Side-chain replacements in a minibinder against a Lichenibacterium DUF5666 domain-containing protein

Target sequence: MSDTVTLSGTVADVFAHRFTLKGEGGTVLADLGPKGAERIRLAPGDVVTVTGDAKPSEIKVRTVLRAGETVEVPQGPKPHGKPHGRPGDRSEAA

Starting binder sequence: SNYLKFSEEEIEKILEAAVDSLEYYIEGDVLIFEAELKNGTEITIAINDKGKLLVNYFDGKNYASKEIYSLEELERVIDEILQ

Backbone model:
Amino acid sequence: MSDTVTLSGTVADVFAHRFTLKGEGGTVLADLGPKGAERIRLAPGDVVTVTGDAKPSEIKVRTVLRAGETVEVPQGPKPHGKPHGRPGDRSEAA
Amino acid sequence: SNYLKFSEEEIEKILEAAVDSLEYYIEGDVLIFEAELKNGTEITIAINDKGKLLVNYFDGKNYASKEIYSLEELERVIDEILQ
Repeated sequence: MSDTVTLSGTVADVFAHRFTLKGEGGTVLADLGPKGAERIRLAPGDVVTVTGDAKPSEIKVRTVLRAGETVEVPQGPKPHGKPHGRPGDRSEAA
Repeated sequence: SNYLKFSEEEIEKILEAAVDSLEYYIEGDVLIFEAELKNGTEITIAINDKGKLLVNYFDGKNYASKEIYSLEELERVIDEILQ
């Protein structure tokens, strides 16, 4: 089990299926994954509460609460950055 | 690369002296660097197609996301994290 965290704040920037969340403890990068970004379209200024898994430099989002509604992010077999296949032109063993 | 302010080669050059491991790849229109710094801190650098660069890390108490406007500032922020 990874550590689960809950953070509240305001969406600052959107970077594809990632966004930054500005809260009292600072600003954190959060990742919805491609399927999560299809389920909920966040925009700068949105006030949200996020639950997810604490990763070394970002939060992997499980749920987003916005305007009283909770959206669950699908946990696909490979949300993004898959270690094999072609995550870019680098021929990484992903 | 389509990243107007920063080339991946320039960023890699700054990072290579400070890291134990480094990789980068593209997600949609965003360039991602993932690195483990020599002090054990892991960072994610995200750069969008407008050239906005964020350095993201956990400082032991809080997550931080710092916007960087120059390669000199990137080097300075990396040095601060290593401190």

The site lies mainly on the target's strands. It includes nonpolar Phe15, Val28, Leu29 and Ile59, charged Asp13, Arg18 and Glu58, and polar Thr20 and Thr27, with Pro56 and Ser57 in a loop. The 83-residue binder faces it with a sheet of five strands. All structures and binding effects here are computed estimates, untested by experiment. Each candidate is compared with its parent, the best design up to that point.

Candidate 1. Glutamine goes in place of Glu23, alanine in place of Ile47 and glutamate in place of Lys52. Glu23 has no steady partner and Ile47 only grazes target Phe15, while Lys52, on strand 4, lies against Phe15 and forms a salt bridge with target Asp13. This candidate is predicted to bind more loosely. The pose shifts, Gln23 reaches target His84, Ala47 makes no steady contact, and Glu52 sits near Asp13. Turning an attraction into a repulsion is a likely cost, although the replacements are not separated.

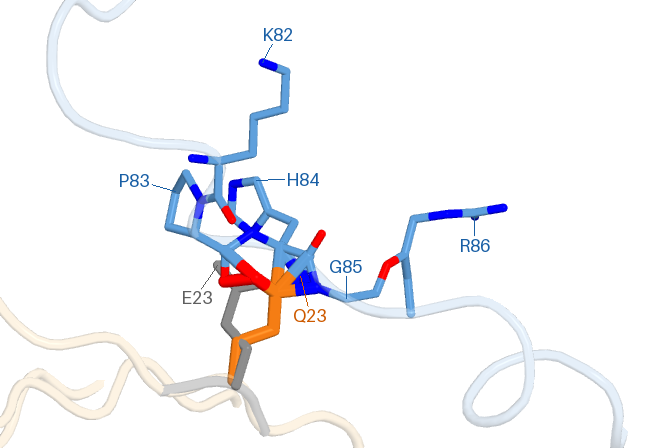
Glutamine in place of Glu23 near target Lys82 to Arg86, with the old binder laid onto the new pose; in close-ups the old side chain is gray, the new one orange and target residues blue. The close-ups each come from a single predicted structure, whose polar contacts are dashed; the text follows the consensus of the predictions, so the two can differ.

Candidate 2. This has glutamine in place of both Lys52 and Asn56, and leucine in place of Asn62. Lys52 pairs with target Asp13, Asn56 on the same strand rests against target Leu29, and Asn62, in a loop, brushes target Gly25. The candidate is expected to fall far short of the parent. It cannot be placed on the target with confidence, so its contacts are unknown. Neutral glutamine cannot keep the salt bridge, which may be part of the loss.

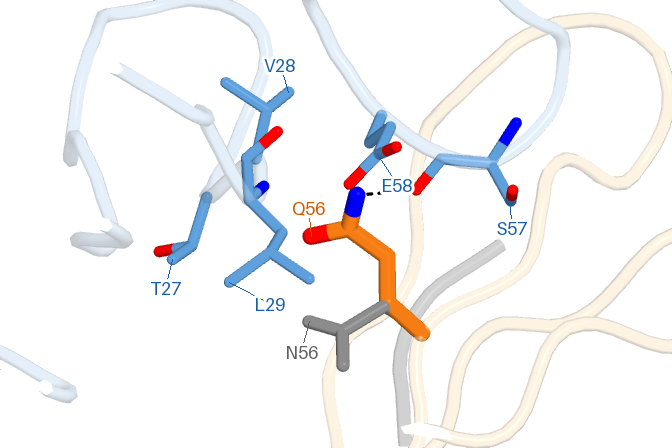
Glutamine in place of Asn56, with target Thr27, Val28, Leu29, Ser57 and Glu58.

Candidate 3. Isoleucine goes in place of Ala64, a strand 5 residue in slight contact with target Thr27. The candidate is modeled as roughly equivalent to the parent. Ile64 reaches Thr27 no better, and binder Tyr25 stops resting against target His80. Side chains alternate between the faces of a strand, so with its neighbors facing the target, this one probably points away.

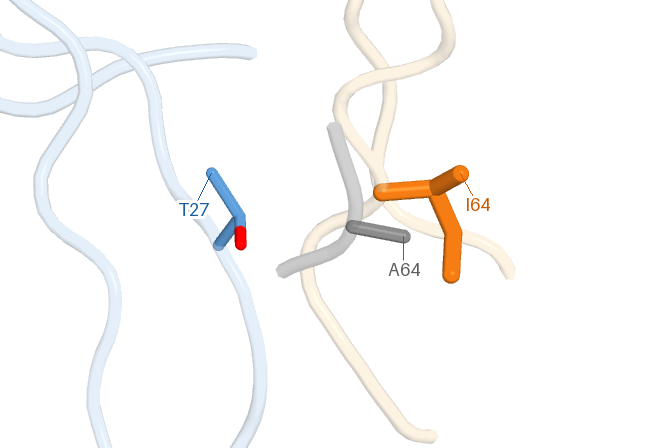
Isoleucine in place of Ala64, beside target Thr27.

Candidate 4. Histidine goes in place of Tyr63, whose ring extends from strand 5 to target Val28, Ser57, Glu58 and Ile59, and which hydrogen-bonds to the backbone of target Lys55. The predicted interface is far weaker. His63 keeps the hydrogen bond and the contacts with Val28 and Ser57, but loses Glu58 and Ile59, while binder Tyr25 again stops resting against target His80. The smaller, more polar ring probably covers this partly nonpolar patch too poorly for the hydrogen bond to compensate.

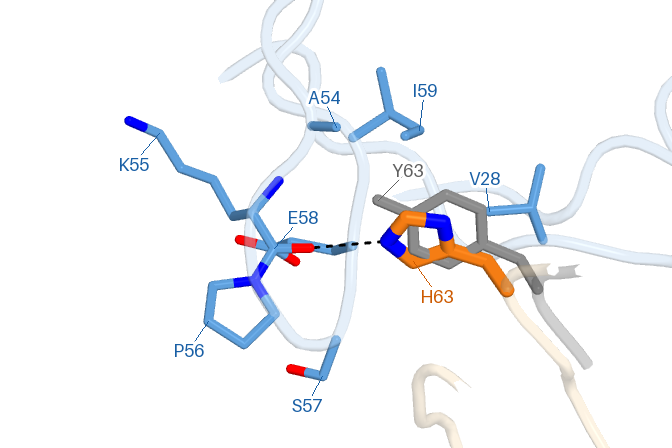
Histidine in place of Tyr63, with target Val28 and Ala54 to Ile59.

Candidate 5. The replacements are asparagine in place of Tyr25, proline in place of Glu27 and arginine in place of Tyr57. On strand 1, Tyr25 hydrogen-bonds to target His80, and Glu27 touches target His17 and forms a salt bridge with target Arg18. Tyr57 only skims target Ser57. Relative to the parent, the candidate probably binds far worse. The model settles on no reliable pose. Proline removes the charge that pairs with Arg18 and may distort the strand, but the other replacements could matter as much.

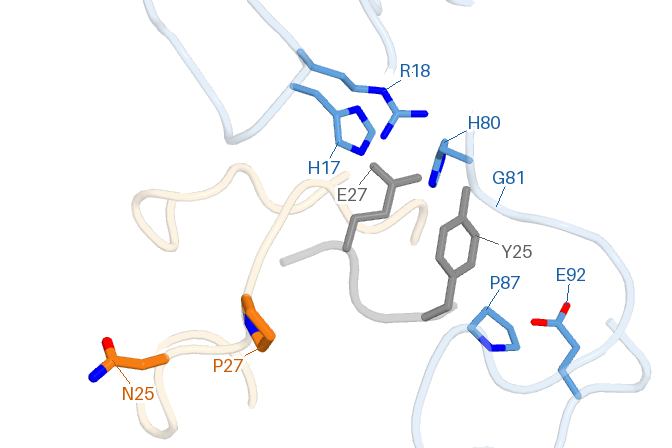
Proline in place of Glu27 and asparagine in place of Tyr25, laid onto the parent's pose near target His17, Arg18 and His80.

Candidate 6. Proline goes in place of Ala46, which meets target Phe15 from strand 3. Binding rises in the model, and this candidate becomes the parent. Pro46 touches both Phe15 and target Leu29. Proline often disrupts strands, but here its compact nonpolar ring seems to fit between these side chains. The gain comes even though binder Ser65 loses its backbone hydrogen bond with target Thr27, binder Tyr25 loses packing with target His80, and binder Glu34 approaches target Glu58.

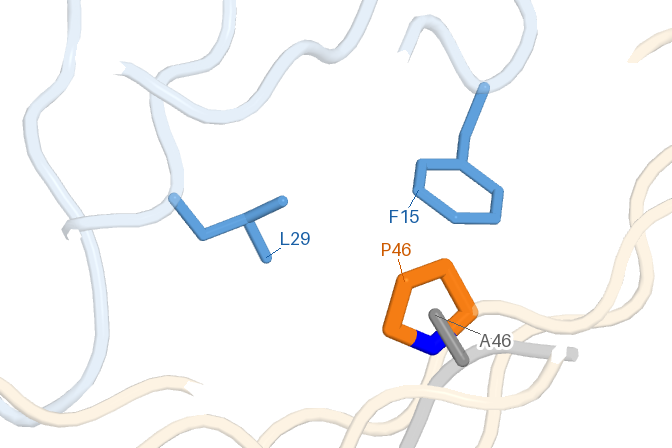
Proline in place of Ala46, with target Phe15 and Leu29.

Candidate 7. Isoleucine goes in place of Pro46, which spans target Phe15 and Leu29. The candidate is predicted to bind more loosely. Ile46 keeps Phe15 but touches target Arg18 instead of Leu29. Binder Ser65 regains its backbone bond and binder Glu34 leaves the like charge, yet neither offsets the loss. Shape therefore appears to matter more than nonpolar bulk at this position.

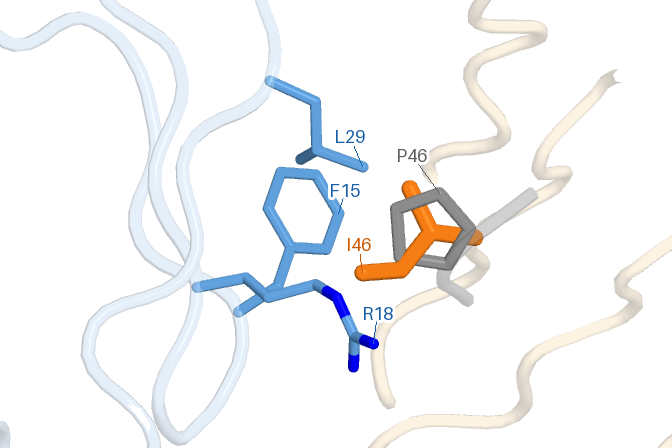
Isoleucine in place of Pro46, with target Phe15, Arg18 and Leu29.

Candidate 8. Tyrosine goes in place of Ser65, which lies against target Thr27 on strand 5. The candidate is expected to fall well below the parent. Tyr65 keeps Thr27, reaches target Thr20 and hydrogen-bonds to target Asp13. These added contacts do not explain the result; a large ring may be hard to accommodate where binder and target strands run close together.

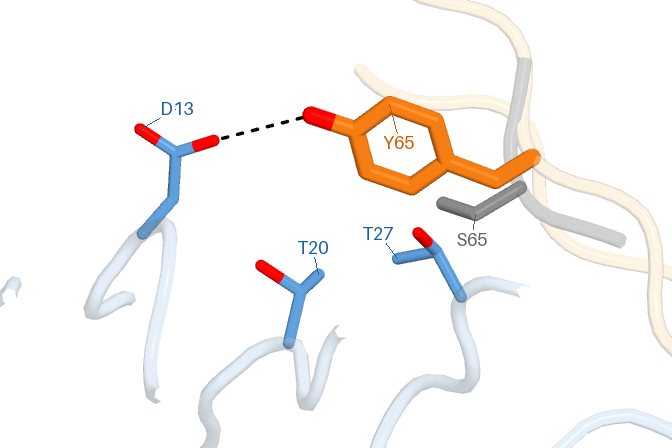
Tyrosine in place of Ser65, with target Asp13, Thr20 and Thr27.

Candidate 9. This carries serine in place of Glu9, valine in place of Tyr24 and leucine in place of Tyr63. Glu9, in helix 1, and Tyr24, on strand 1, have no steady partners, whereas Tyr63 covers the target's Val28 and Ile59 patch. The candidate is modeled as about equal to the parent. Ser9 and Val24 stay clear of the target. Leu63 lacks the hydrogen bond to target Lys55 but keeps Val28, Ser57, Glu58 and Ile59, suggesting that nonpolar coverage is the main need. Backbone bonds gained by binder Phe58 with target Pro56, and by binder Ser65 with target Thr27, may also compensate.

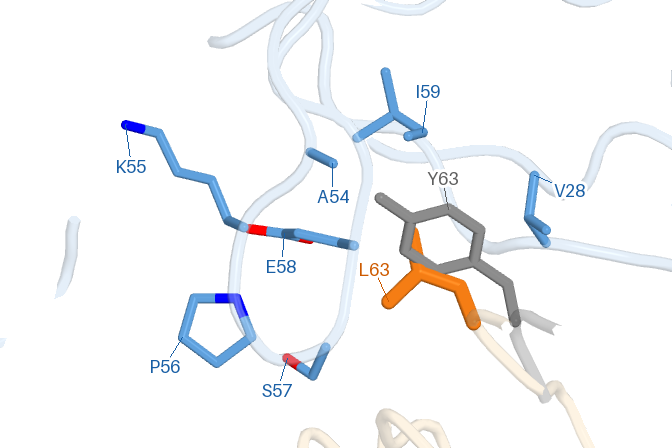
Leucine in place of Tyr63, with target Val28 and Ala54 to Ile59.

Candidate 10. Glycine goes in place of Pro46, the residue lying across target Phe15 and Leu29. The computed interface binds far worse. Gly46 hardly reaches Phe15 and misses Leu29, and binder Lys52 also loses touch with Phe15. With no side chain, the position probably leaves a gap over the nonpolar surface and makes the strand more flexible.

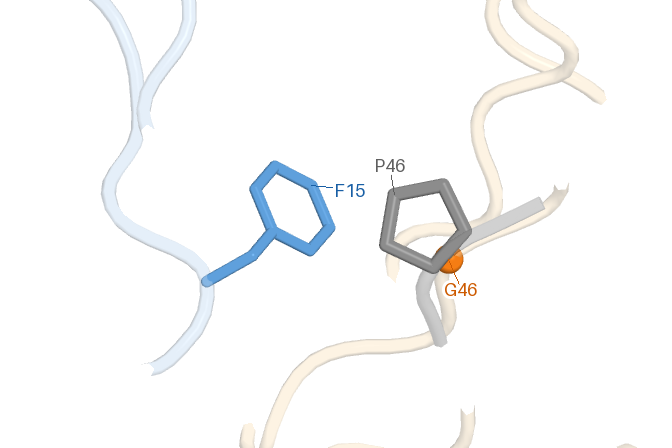
Glycine in place of Pro46 near target Phe15, with the old binder laid onto the new pose.

Candidate 11. Leucine goes in place of Ile43, phenylalanine in place of Thr44 and aspartate in place of Asn56. Ile43 grazes target Ser57; Thr44, next to it on strand 3, hydrogen-bonds to Ser57 and, like Asn56, touches target Leu29. The candidate probably binds far worse than the parent. The pose shifts, with Leu43 out of contact, Phe44 against Leu29 and target Arg18, and Asp56 against Leu29 and Ser57. Threonine's hydrogen bond disappears, as do the links from binder Tyr25 and Glu34 to Arg18. The bulky ring may displace these partners, though its effect is not isolated.

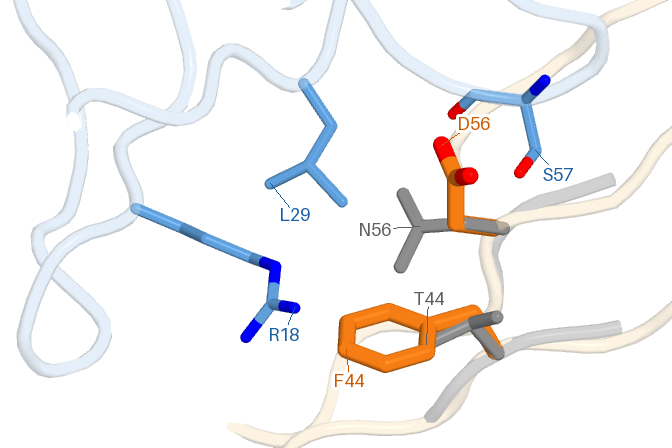
Phenylalanine in place of Thr44 and aspartate in place of Asn56 near target Arg18, Leu29 and Ser57, with the old binder laid onto the new pose.

Candidate 12. This has tryptophan in place of Tyr24, glutamine in place of Leu54 and phenylalanine in place of Tyr63. Tyr24 has no steady partner, Leu54 meets target Phe15 from strand 4, and Tyr63 covers the Val28 patch and bonds to target Lys55. Modeled binding drops. Trp24 touches target His84, Gln54 keeps Phe15 and hydrogen-bonds to target Asp13, and binder Glu67 comes near that same acid. Phe63 retains its coverage and adds target Ala54, without the Lys55 bond. Since candidate 9 tolerates losing that bond, polar glutamine beside Phe15 or the nearby like charges may contribute.

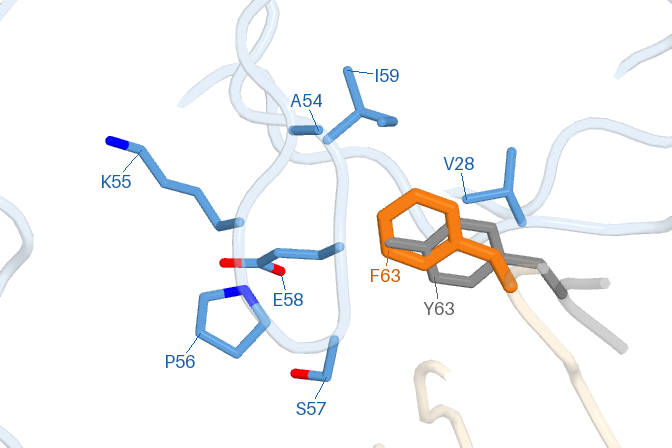
Phenylalanine in place of Tyr63, with target Val28 and Ala54 to Ile59.

Candidate 13. Alanine goes in place of Val30, which touches target Phe15 and Ala16 from strand 2. The candidate is predicted to bind more tightly and becomes the parent. Ala30 touches only Phe15, and binder Glu27 now sits near target Asp31. The contacts do not account for the gain, though a smaller side chain may let the sheet settle more comfortably against Phe15.

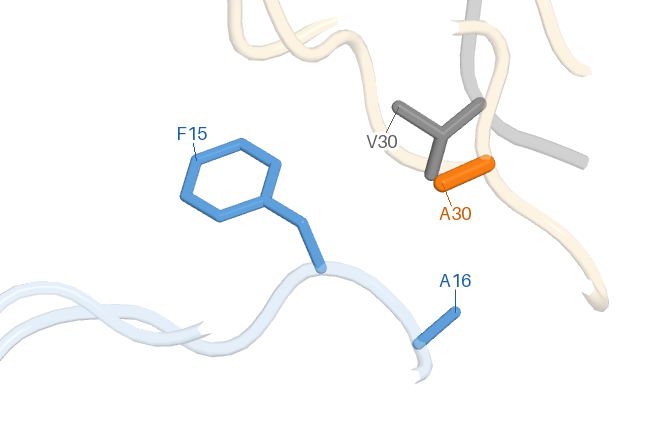
Alanine in place of Val30, with target Phe15 and Ala16.

Candidate 14. Serine goes in place of Glu16, phenylalanine in place of Thr44 and threonine in place of Ser65. Glu16, in helix 1, has no steady partner; Thr44 engages target Leu29 and Ser57, and Ser65 touches target Thr27. The candidate is expected to trail the parent by a wide margin. Ser16 makes no steady contact, and Thr65 hydrogen-bonds to the Thr27 backbone. As in candidate 11, the pose shifts, Phe44 meets Leu29 and target Arg18, and binder Tyr25 and Glu34 lose their bonds to that arginine. The repetition points to Phe44, without proving it responsible.

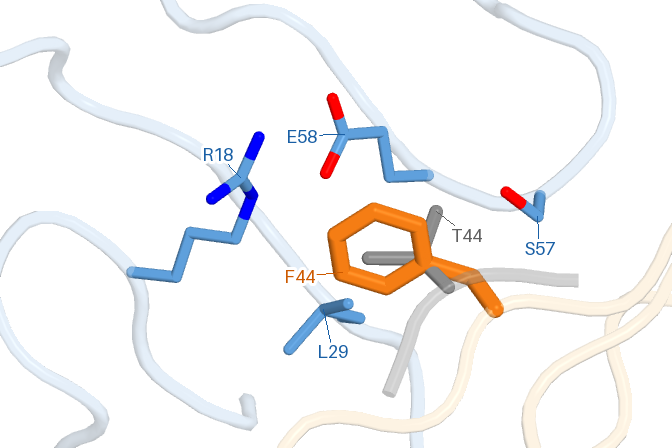
Phenylalanine in place of Thr44, with target Arg18, Leu29, Ser57 and Glu58.

Candidate 15. Lysine goes in place of Leu22, a strand 1 residue without steady target contact. The candidate is modeled as essentially equivalent to the parent. Lys22 finds no partner either, so the added charge probably lies outside the working interface.

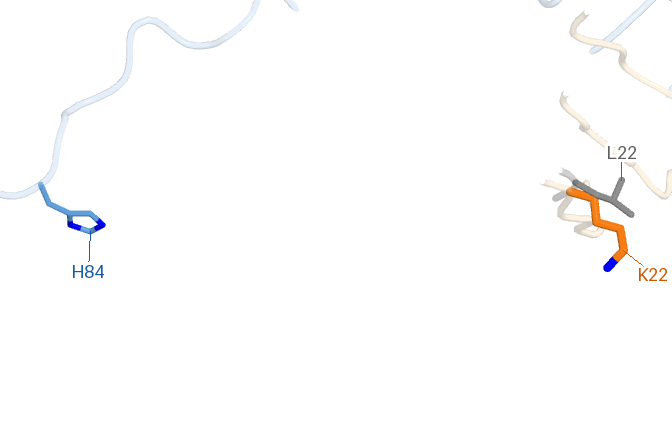
Lysine in place of Leu22, with target His84.

Candidate 16. The replacements are arginine in place of Glu12, tyrosine in place of Leu54 and valine in place of Ala64. Glu12, in helix 1, has no steady partner, Leu54 touches target Phe15, and Ala64 brushes target Thr27. The predicted interface binds better, and all three are kept. Tyr54 lies against target Asp13, Phe15 and Thr20 and hydrogen-bonds to Asp13, while Arg12 and Val64 add no direct contact. Binder Ser65 regains its backbone bond with Thr27 and reaches target Val28, although binder Glu67 approaches Asp13. Tyrosine is a plausible but unisolated contributor. Gln54 in candidate 12 also bonds to Asp13, so the ring's broader coverage may be the difference.

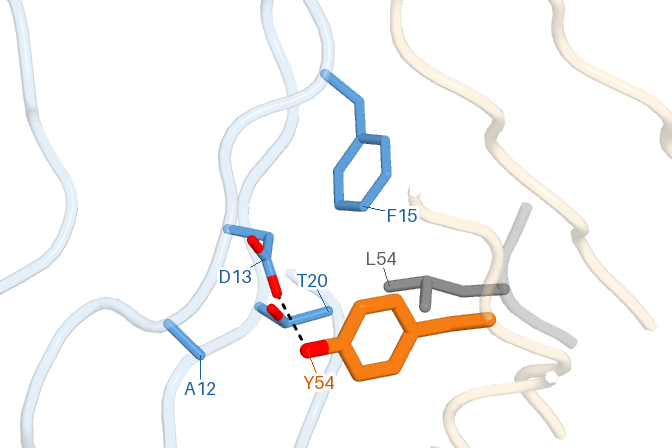
Tyrosine in place of Leu54, with target Ala12, Asp13, Phe15 and Thr20.

Candidate 16 is the best design overall, carrying Arg12, Ala30, Pro46, Tyr54 and Val64. Its interface is modeled with confidence, and it is predicted to bind far better than the starting binder.

Final binder sequence: SNYLKFSEEEIRKILEAAVDSLEYYIEGDALIFEAELKNGTEITIPINDKGKLYVNYFDGKNYVSKEIYSLEELERVIDEILQ

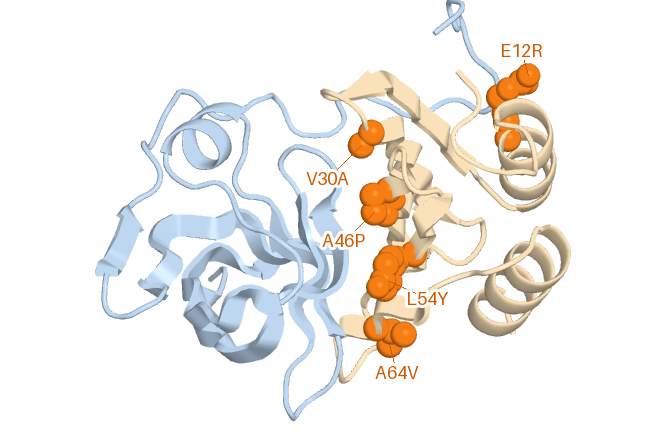
The final complex, with the target pale blue, the binder pale orange and side chains that differ from the start as orange spheres.

The predictions favor a sheet that fits closely over target Phe15 and Leu29. Binder position 46 does best with proline, which reaches both, and position 30 prefers alanine to valine. Position 63 appears to need enough nonpolar surface to cover target Val28 and Ile59, as tyrosine or leucine provides. Position 65 favors a small residue where the backbone pairs with target Thr27.

With less certainty, because these positions change only alongside others, the predictions favor tyrosine at binder position 54 and a positive charge at 52, both facing target Asp13. They also favor keeping an acid at 27 for target Arg18, a small hydroxyl side chain at 44 for target Ser57, and asparagine at 56 beside target Leu29. They disfavor glycine or isoleucine at 46, histidine at 63 and tyrosine at 65, and probably also an acid at 52 and a large ring at 44.